A binder for this site on the endoribonuclease YbeY, from a Myxococcales bacterium, has to cover greasy side chains without stranding the acidic ones among them. It must do so across a helix, several strands and a long, proline-rich loop whose backbone also needs hydrogen-bond partners.

The target sequence: MISVLQRATVRGKVTPSTVRRRAARLLAALNRPDDDLVIVLTDDDEVQALNREYRGKDAPTDVLSFAQMEGPEFPALPAGVPVALGDVVISLPTADRQVADGCLPRLWPALGNPAEAPPWALIDEVTFLLLHGVLHLIGHDHQAPDETARMEALEATLLPGLLNRRRSA

The starting binder, a 71-residue minibinder: MKGDDFILWFRLERLRTFERNLKRYRAAFIEELKEEKEKEGITDEEMEEKLKEYDEELERAYKRFIARNFR

Predicted starting complex, target first:
């Protein structure tokens, strides 16, 4: 089950049903179509509060991930039961600034020819941050210090199938 | 204020999700034990012992969740 919780301060910046659909495509591509995921779309103040409380960093950030099932001591799950992955928390104002700053040129090769690609929009940035956050949730329990390069390769492979190849009007 | 209200809201939403999934996992584990009884012939006493051990593991996971998320 995928829950999208859009906070009031960022209401209307993206369409929650679009975010849910892209998350469902992601989970299906990861062979986890029934897993539980919570997506919180929020502002800089709220993500900064989480970052301070749980990470010791008093600053906004673009995405935070909070697993539900952590550590090697967590009981083995019964076969076939959906996994509670956790929460992905995204600051929409930070994502907006990243779009304006053009901070993700490395993603254009994964989307085909950059000269022919539609402009990167807020919903596309949110989709990337969602992808990034979910991969963290999945890799968190496996101690994957060398997974950064693998994670970037997965992002490049998965991202095109999550996006529209043309900009939405 | 606003940050404190949000942190509480976030903690409560995570706790509800965690508790719901612990119940789901326990129910699924019971179904595995029933299947094991049918296939492997384990006794009712063995099932009760395995469930008790699993319940202790779930309780430890709950306590760790509280400690990590509610500081």
């Amino acid at each position: 089950m995928i829950s999208v919780l859009q906070r009031a301060t960022v209401r209307g910046k993206v369409t929650p049903s679009t975010v849910r659909r892209r998350a469902a495509r992601l989970l299906a591509a990861l062979n986890r179509p029934d897993d539980d995921l919570v997506i919180v779309l929020t502002d800089d103040d709220e993500v900064q509060a989480l970052n301070r409380e749980y990470r010791g960093k008093d600053a906004p950030t673009d995405v935070l991930s909070f697993a539900q099932m952590e550590g090697p001591e967590f009981p083995a799950l019964p076969a076939g039961v959906p996994v509670a992955l956790g929460d992905v928390v995204i600051s929409l104002p930070t994502a907006d600034r990243q779009v304006a700053d053009g901070c993700l040129p490395r993603l254009w090769p994964a989307l085909g020819n950059p000269a022919e690609a539609p402009p990167w929009a807020l919903i596309d940035e949110v989709t990337f941050l969602l992808l990034h956050g979910v991969l963290h949730l999945i890799g968190h329990d496996h101690q994957a210090p060398d997974e950064t390069a693998r994670m970037e390769a997965l992002e490049a492979t998965l991202l095109p199938g999550l996006l529209n190849r043309r900009r939405s009007a | 204020m606003k940050g404190d209200d949000f942190i509480l809201w976030f903690r409560l939403e995570r706790l509800r999700t965690f508790e719901r999934n612990l119940k789901r996992y326990r129910a699924a584990f019971i179904e595995e034990l029933k299947e094991e009884k049918e296939k492997e012939g384990i006794t009712d006493e063995e099932m009760e012992e395995k469930l008790k051990e699993y319940d202790e593991e779930l309780e430890r996971a709950y306590k760790r969740f509280i400690a990590r998320n509610f500081r």

The binder's first helix lay across the site, and its second met the loop. All structures and binding changes here were computed, not measured, and reflect how a model judged each variant's interface. Each mutant was made from the running best, initially the starting design, and compared with it.

The first mutant changed I to T at position 7, R to Q at 14, T to Y at 17 and E to D at 32, and was predicted to bind far more weakly. The binder's R14 had formed a salt bridge with target D87 and hydrogen bonds to the backbone of F66, A67 and Q68. Glutamine kept only the Q68 bond, made through its own backbone. Binder Y17 turned to target V38, while the shorter T7 and D32 hardly reached their partners. Losing the arginine's network was plausibly the main cost, and the mutant was discarded.

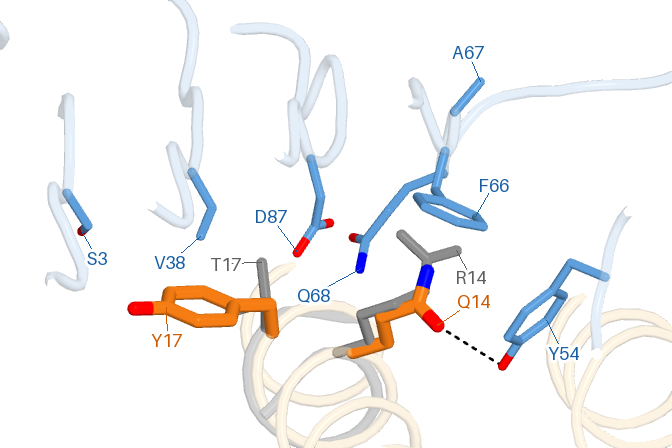
R to Q at 14 and T to Y at 17 near target V38, F66, Q68 and D87, with old side chains gray, new ones orange and target residues blue. These views use one predicted model apiece and draw its polar contacts as dashes; the description keeps to bonds found in a majority of the models.

Changing F to Y at position 6, R to K at 20, F to M at 65 and R to F at 71 was computed to be strongly unfavorable. The binder's F6 had rested against target R7, E46 and L50, whereas tyrosine moved toward D45 and hydrogen-bonded to D43, perhaps drawn by its hydroxyl. Salt bridges from binder positions 20 and 71 to target D36 and E53 also vanished, and M65 found no lasting partner.

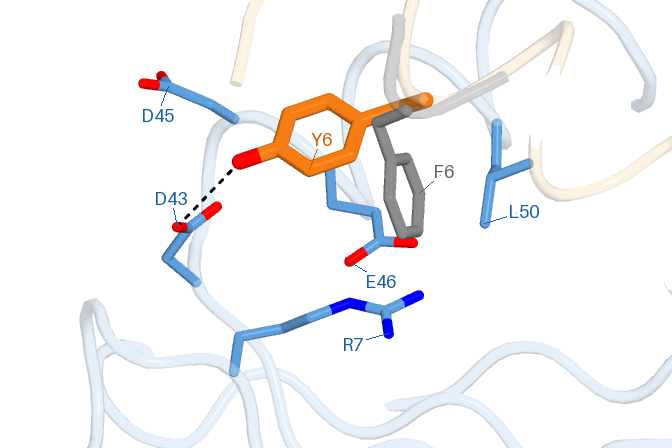
F to Y at 6, with target R7, D43, E46 and L50.

A single change, A to M at position 61, came out behind in the prediction. This alanine on the binder's second helix had sat against target F74. Methionine met P75 instead, and binder N21 lost its hydrogen bond to target D36. The longer side chain may have disturbed the fit around the loop.

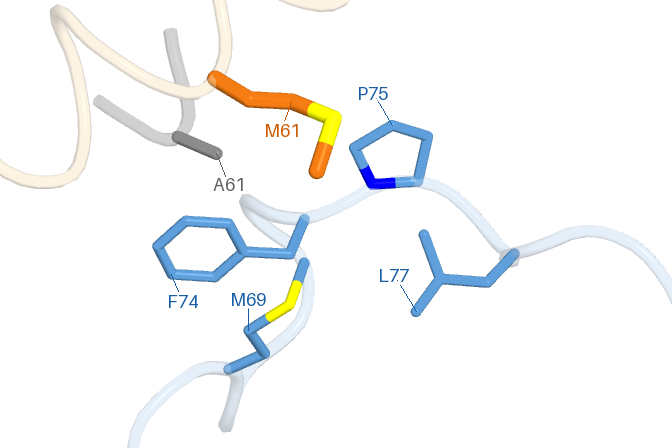
A to M at 61, beside target F74 and P75.

Y to M at position 25, in the first helix, was predicted to be deleterious. The tyrosine had contacted target M69, F74, L77 and V81 and hydrogen-bonded to the backbone of A84. Methionine lay against M69, P75 and L77 but could not supply that bond. Binder N21 picked it up while releasing target D36, so the hydroxyl seemed useful in this setting. The starting design remained the running best.

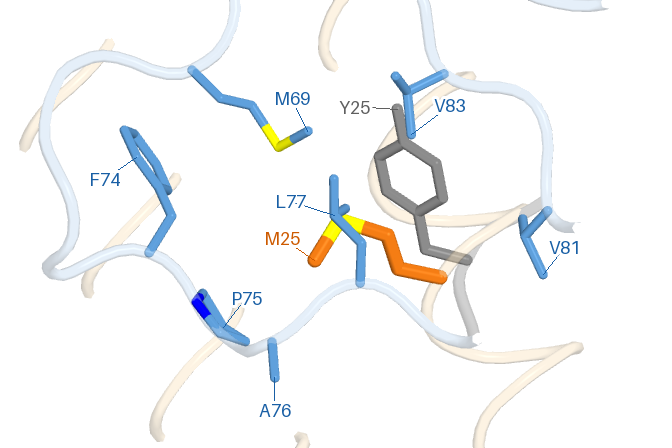
Y to M at 25, among target M69, F74, P75, L77 and V81.

With F to R at position 6, F to Y at 10, R to E at 24 and R to M at 64, the mutant was a much poorer predicted binder. The model could not place it reliably, leaving no new contacts to read. Both phenylalanines had covered target L50, and binder R24 had paired with target D36. Added polarity over the leucine and an acid facing the aspartate were possible causes.

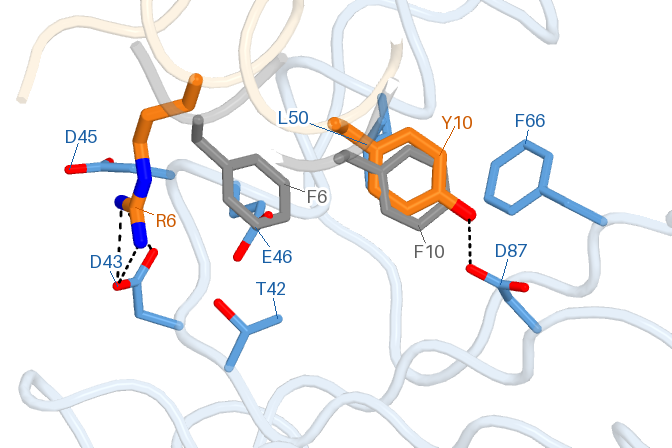
F to R at 6 and F to Y at 10, near target E46, L50, F66 and D87.

The next mutant changed R to Q at position 11, F to Q at 18, N to Q at 21 and F to Y at 29, and was predicted to bind more tightly. Binder Q11 gave up a salt bridge to target E53 but kept the hydrogen bond to target Y54. Binder Q18 hydrogen-bonded to target Q68, where phenylalanine had lain against Q68 and F74. Binder Q21, longer than asparagine, left target D36 for the backbone of P82 and A84, while binder Y25 lost its own bond to A84. Binder Y29 still only grazed target P78. Neutral amides may suit the loop's polar groups, though no single change could be credited. All four were carried into the new running best.

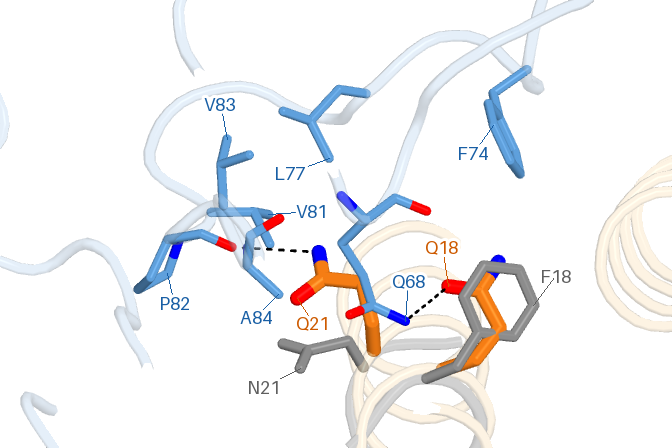
F to Q at 18 and N to Q at 21, with target Q68, F74, P82 and A84.

F to W at position 6, F to Y at 10, R to N at 14 and A to G at 61 were together predicted to be highly deleterious. Binder W6 left target R7 and L50. Binder Y10 hydrogen-bonded to target E46 and left F66 and D87, while binder N14 reached only target Q68. Binder G61 scarcely met the loop. The patch around target F66 and D87 had thus lost its main partners, which probably mattered most.

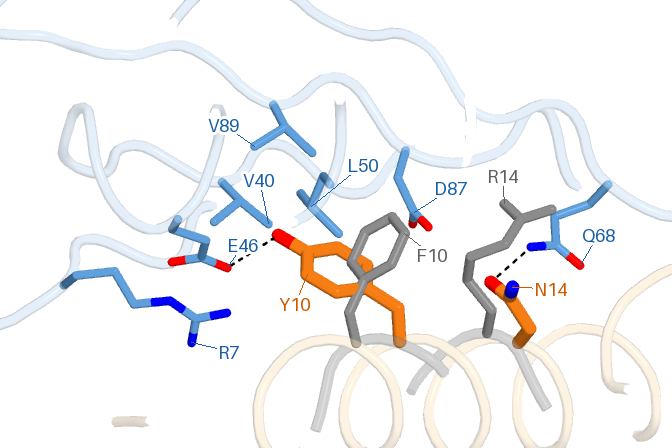
F to Y at 10 and R to N at 14, with target E46, L50, Q68 and D87.

A mutant with T to G at position 17, Q to E at 21, N to Y at 69 and R to N at 71 came out behind in the prediction. Binder E21 still bonded to the backbone of target A84, but lost P82 and brought a negative charge close to D36. Binder G17 and N71 largely gave up contact with target Q68 and E53, respectively. Repulsion and these losses may have outweighed the new contacts of binder Y69 with target Y54, F66 and E70.

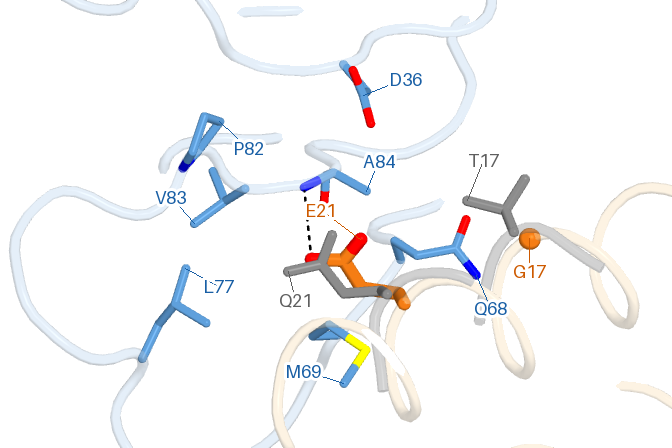
T to G at 17 and Q to E at 21, near target D36, Q68, P82 and A84.

On its own, I to T at position 7 was predicted to be about neutral, and it was not kept. Isoleucine had leaned on target A49, L50 and E53, which threonine only brushed. That contact appeared dispensable here, suggesting that the first mutant's large drop came from its other changes.

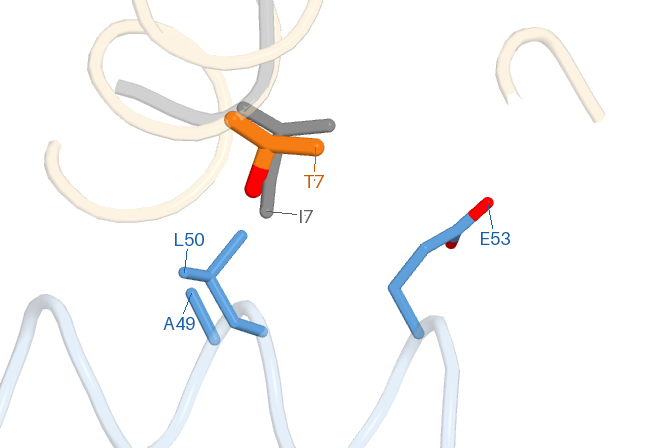
I to T at 7, opposite target A49, L50 and E53.

Changing Q to E at position 11, A to D at 28, Y to L at 29 and E to W at 32 gave a far poorer predicted binder. Binder E11 retained the bond to target Y54, and binder W32 stayed against target P78. However, binder D28 moved from target P78 to V81, and binder L29 had no stable contact. The whole binder settled differently, losing hydrogen bonds to target Q68, A76 and A84. An aspartate against the nonpolar loop could have prompted the move.

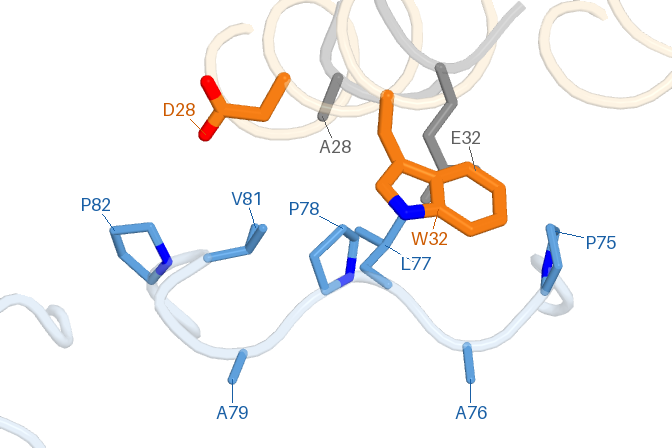
A to D at 28 and E to W at 32, along target P78, A79 and V81.

Y to M at position 25, now made with the glutamines in place, was predicted to be beneficial and joined the running best. Tyrosine had touched target M69, L77 and V81. The flexible methionine nestled among F74, P75, L77 and P78, and binder R64 gained a salt bridge to target E73. Why had the same change been unfavorable earlier? Tyrosine had then been hydrogen-bonding to target A84, a job since taken by binder Q21, so its hydroxyl had probably become expendable.

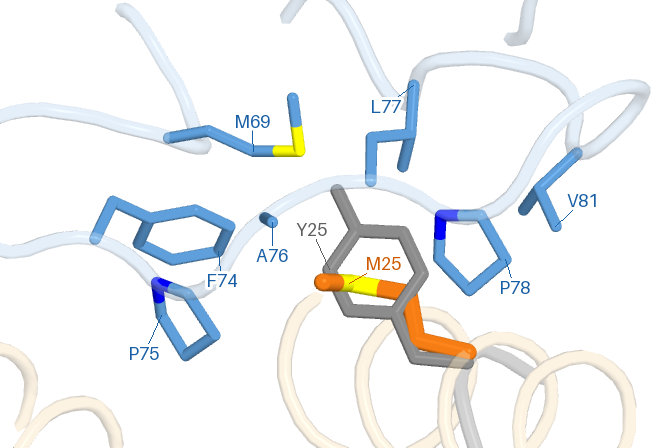
Y to M at 25, with target F74, P75, L77 and P78.

The combination of F to Y at positions 6 and 10, R to L at 14 and M to A at 25 was computed to be very unfavorable. Both tyrosines favored target E46, and binder Y10 again abandoned target F66 and D87. Binder L14 could not replace arginine's polar bonds, and binder A25 was too short to fill the loop. The interface seemed to weaken at both ends.

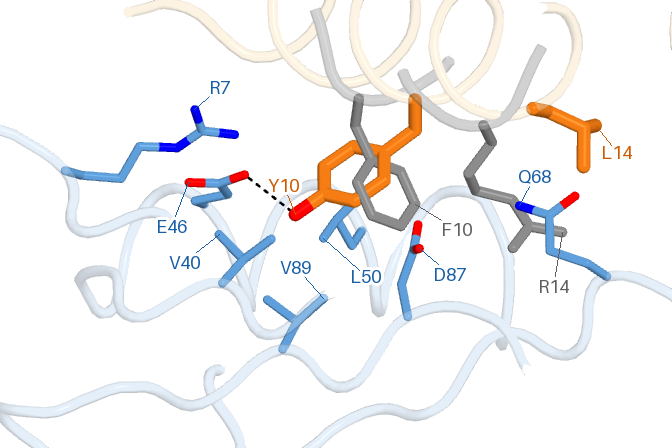
F to Y at 10 and R to L at 14, with target E46, L50, Q68 and D87.

F to W at position 10, R to H at 14, E to I at 57 and R to Q at 68 left the mutant far behind in the prediction. Binder W10 and H14 both hydrogen-bonded to target D87, and binder I57 stayed on target P75. Yet the salt bridges to target D87 and E70 were gone, as was the contact from position 10 to target V89. Neutral hydrogen bonds may have been poor substitutes for charge pairing on this acidic surface.

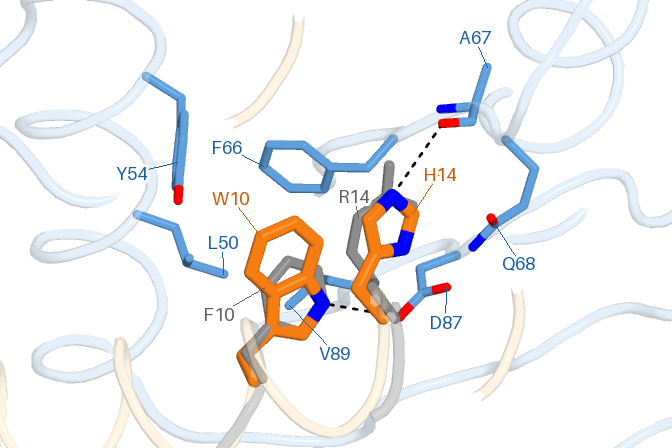
F to W at 10 and R to H at 14, around target L50, F66, D87 and V89.

A mutant carrying F to R at position 10, Q to D at 11, F to V at 65 and R to E at 71 was predicted to bind much more weakly. No dependable bound arrangement emerged. Binder F10 had sat among target L50, F66, D87 and V89, where burying arginine would likely be costly despite the aspartate. The new acids also replaced partners of target Y54, next to the negatively charged E53.

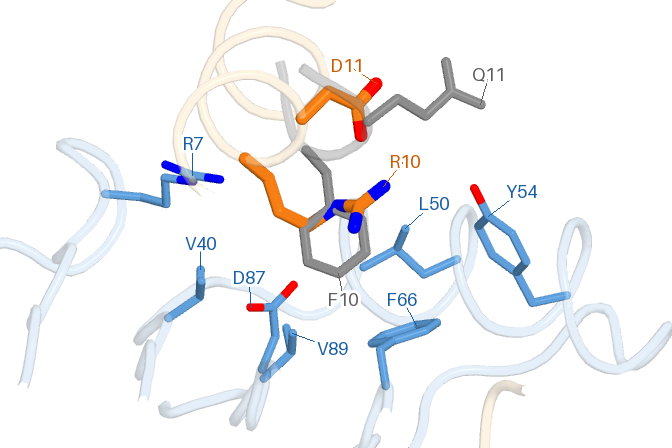
F to R at 10 and Q to D at 11, near target L50, Y54, F66 and V89.

G to E at position 3, I to G at 7, F to M at 10 and R to K at 68 were predicted to be strongly deleterious. Binder M10 kept phenylalanine's partners and binder K68 kept the salt bridge to target E70, so the contacts explained little. Binder E3 and G7 made no lasting contact. Glycine may have loosened the helix in a way threonine had not, or methionine may have filled the pocket less well.

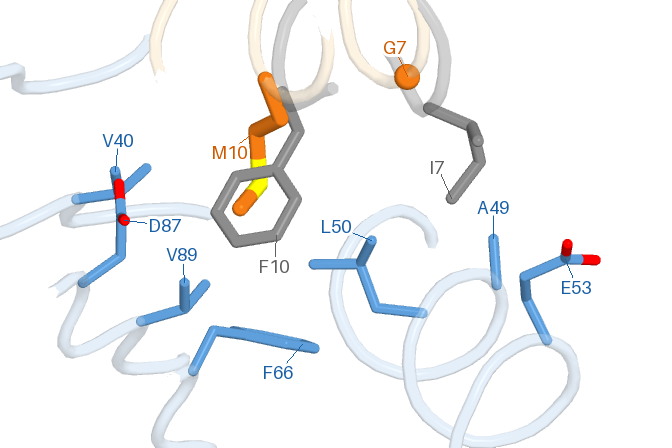
I to G at 7 and F to M at 10, with target A49, L50, F66 and V89.

Changing R to Q at position 24, A to V at 28, F to L at 65 and R to Y at 71 was computed to be highly unfavorable. Binder Q24 lost the salt bridge to target D36 and the bond to the P82 backbone, and neighboring Q21 let go of target A84. Binder Y71 released target Y54. Binder V28 and L65 added nonpolar contacts with the target's loop, apparently too little to repay those losses.

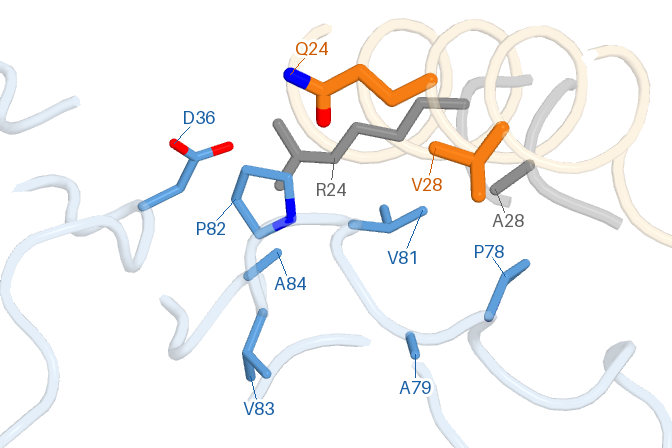
R to Q at 24 and A to V at 28, with target D36, P78, V81 and P82.

The best design overall carried glutamine at positions 11, 18 and 21, methionine at 25 and tyrosine at 29. It was a far better predicted binder than the start, with a confidently modelled interface.

Its sequence: MKGDDFILWFQLERLRTQERQLKRMRAAYIEELKEEKEKEGITDEEMEEKLKEYDEELERAYKRFIARNFR

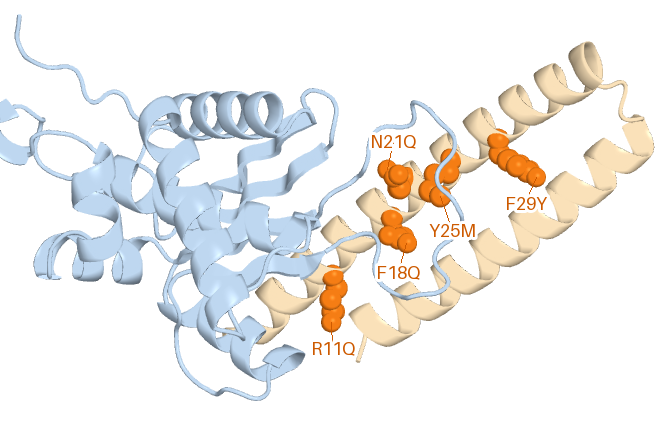
The final complex, with the target pale blue, the binder pale orange and side chains that differ from the start as orange spheres.

The predictions favored a binder with phenylalanines at positions 6 and 10 over the target's V40, L50, F66 and V89, and arginines at 14 and 24 paired with the target's D87 and D36. These preferences were inferred from mutants with several changes. Along the target's loop, the favored binder offered glutamines at 18 and 21 for hydrogen bonding, a small alanine at 61, and basic residues at 64 and 68 facing the target's E73 and E70. Methionine at 25 was favored only once the glutamine-bearing design was in place, while position 7 tolerated threonine. The predictions argued against polar or bulkier replacements for the two phenylalanines, against removing the charge at 14 or 24, and against acids near the target's D36 or the nonpolar stretch of its loop.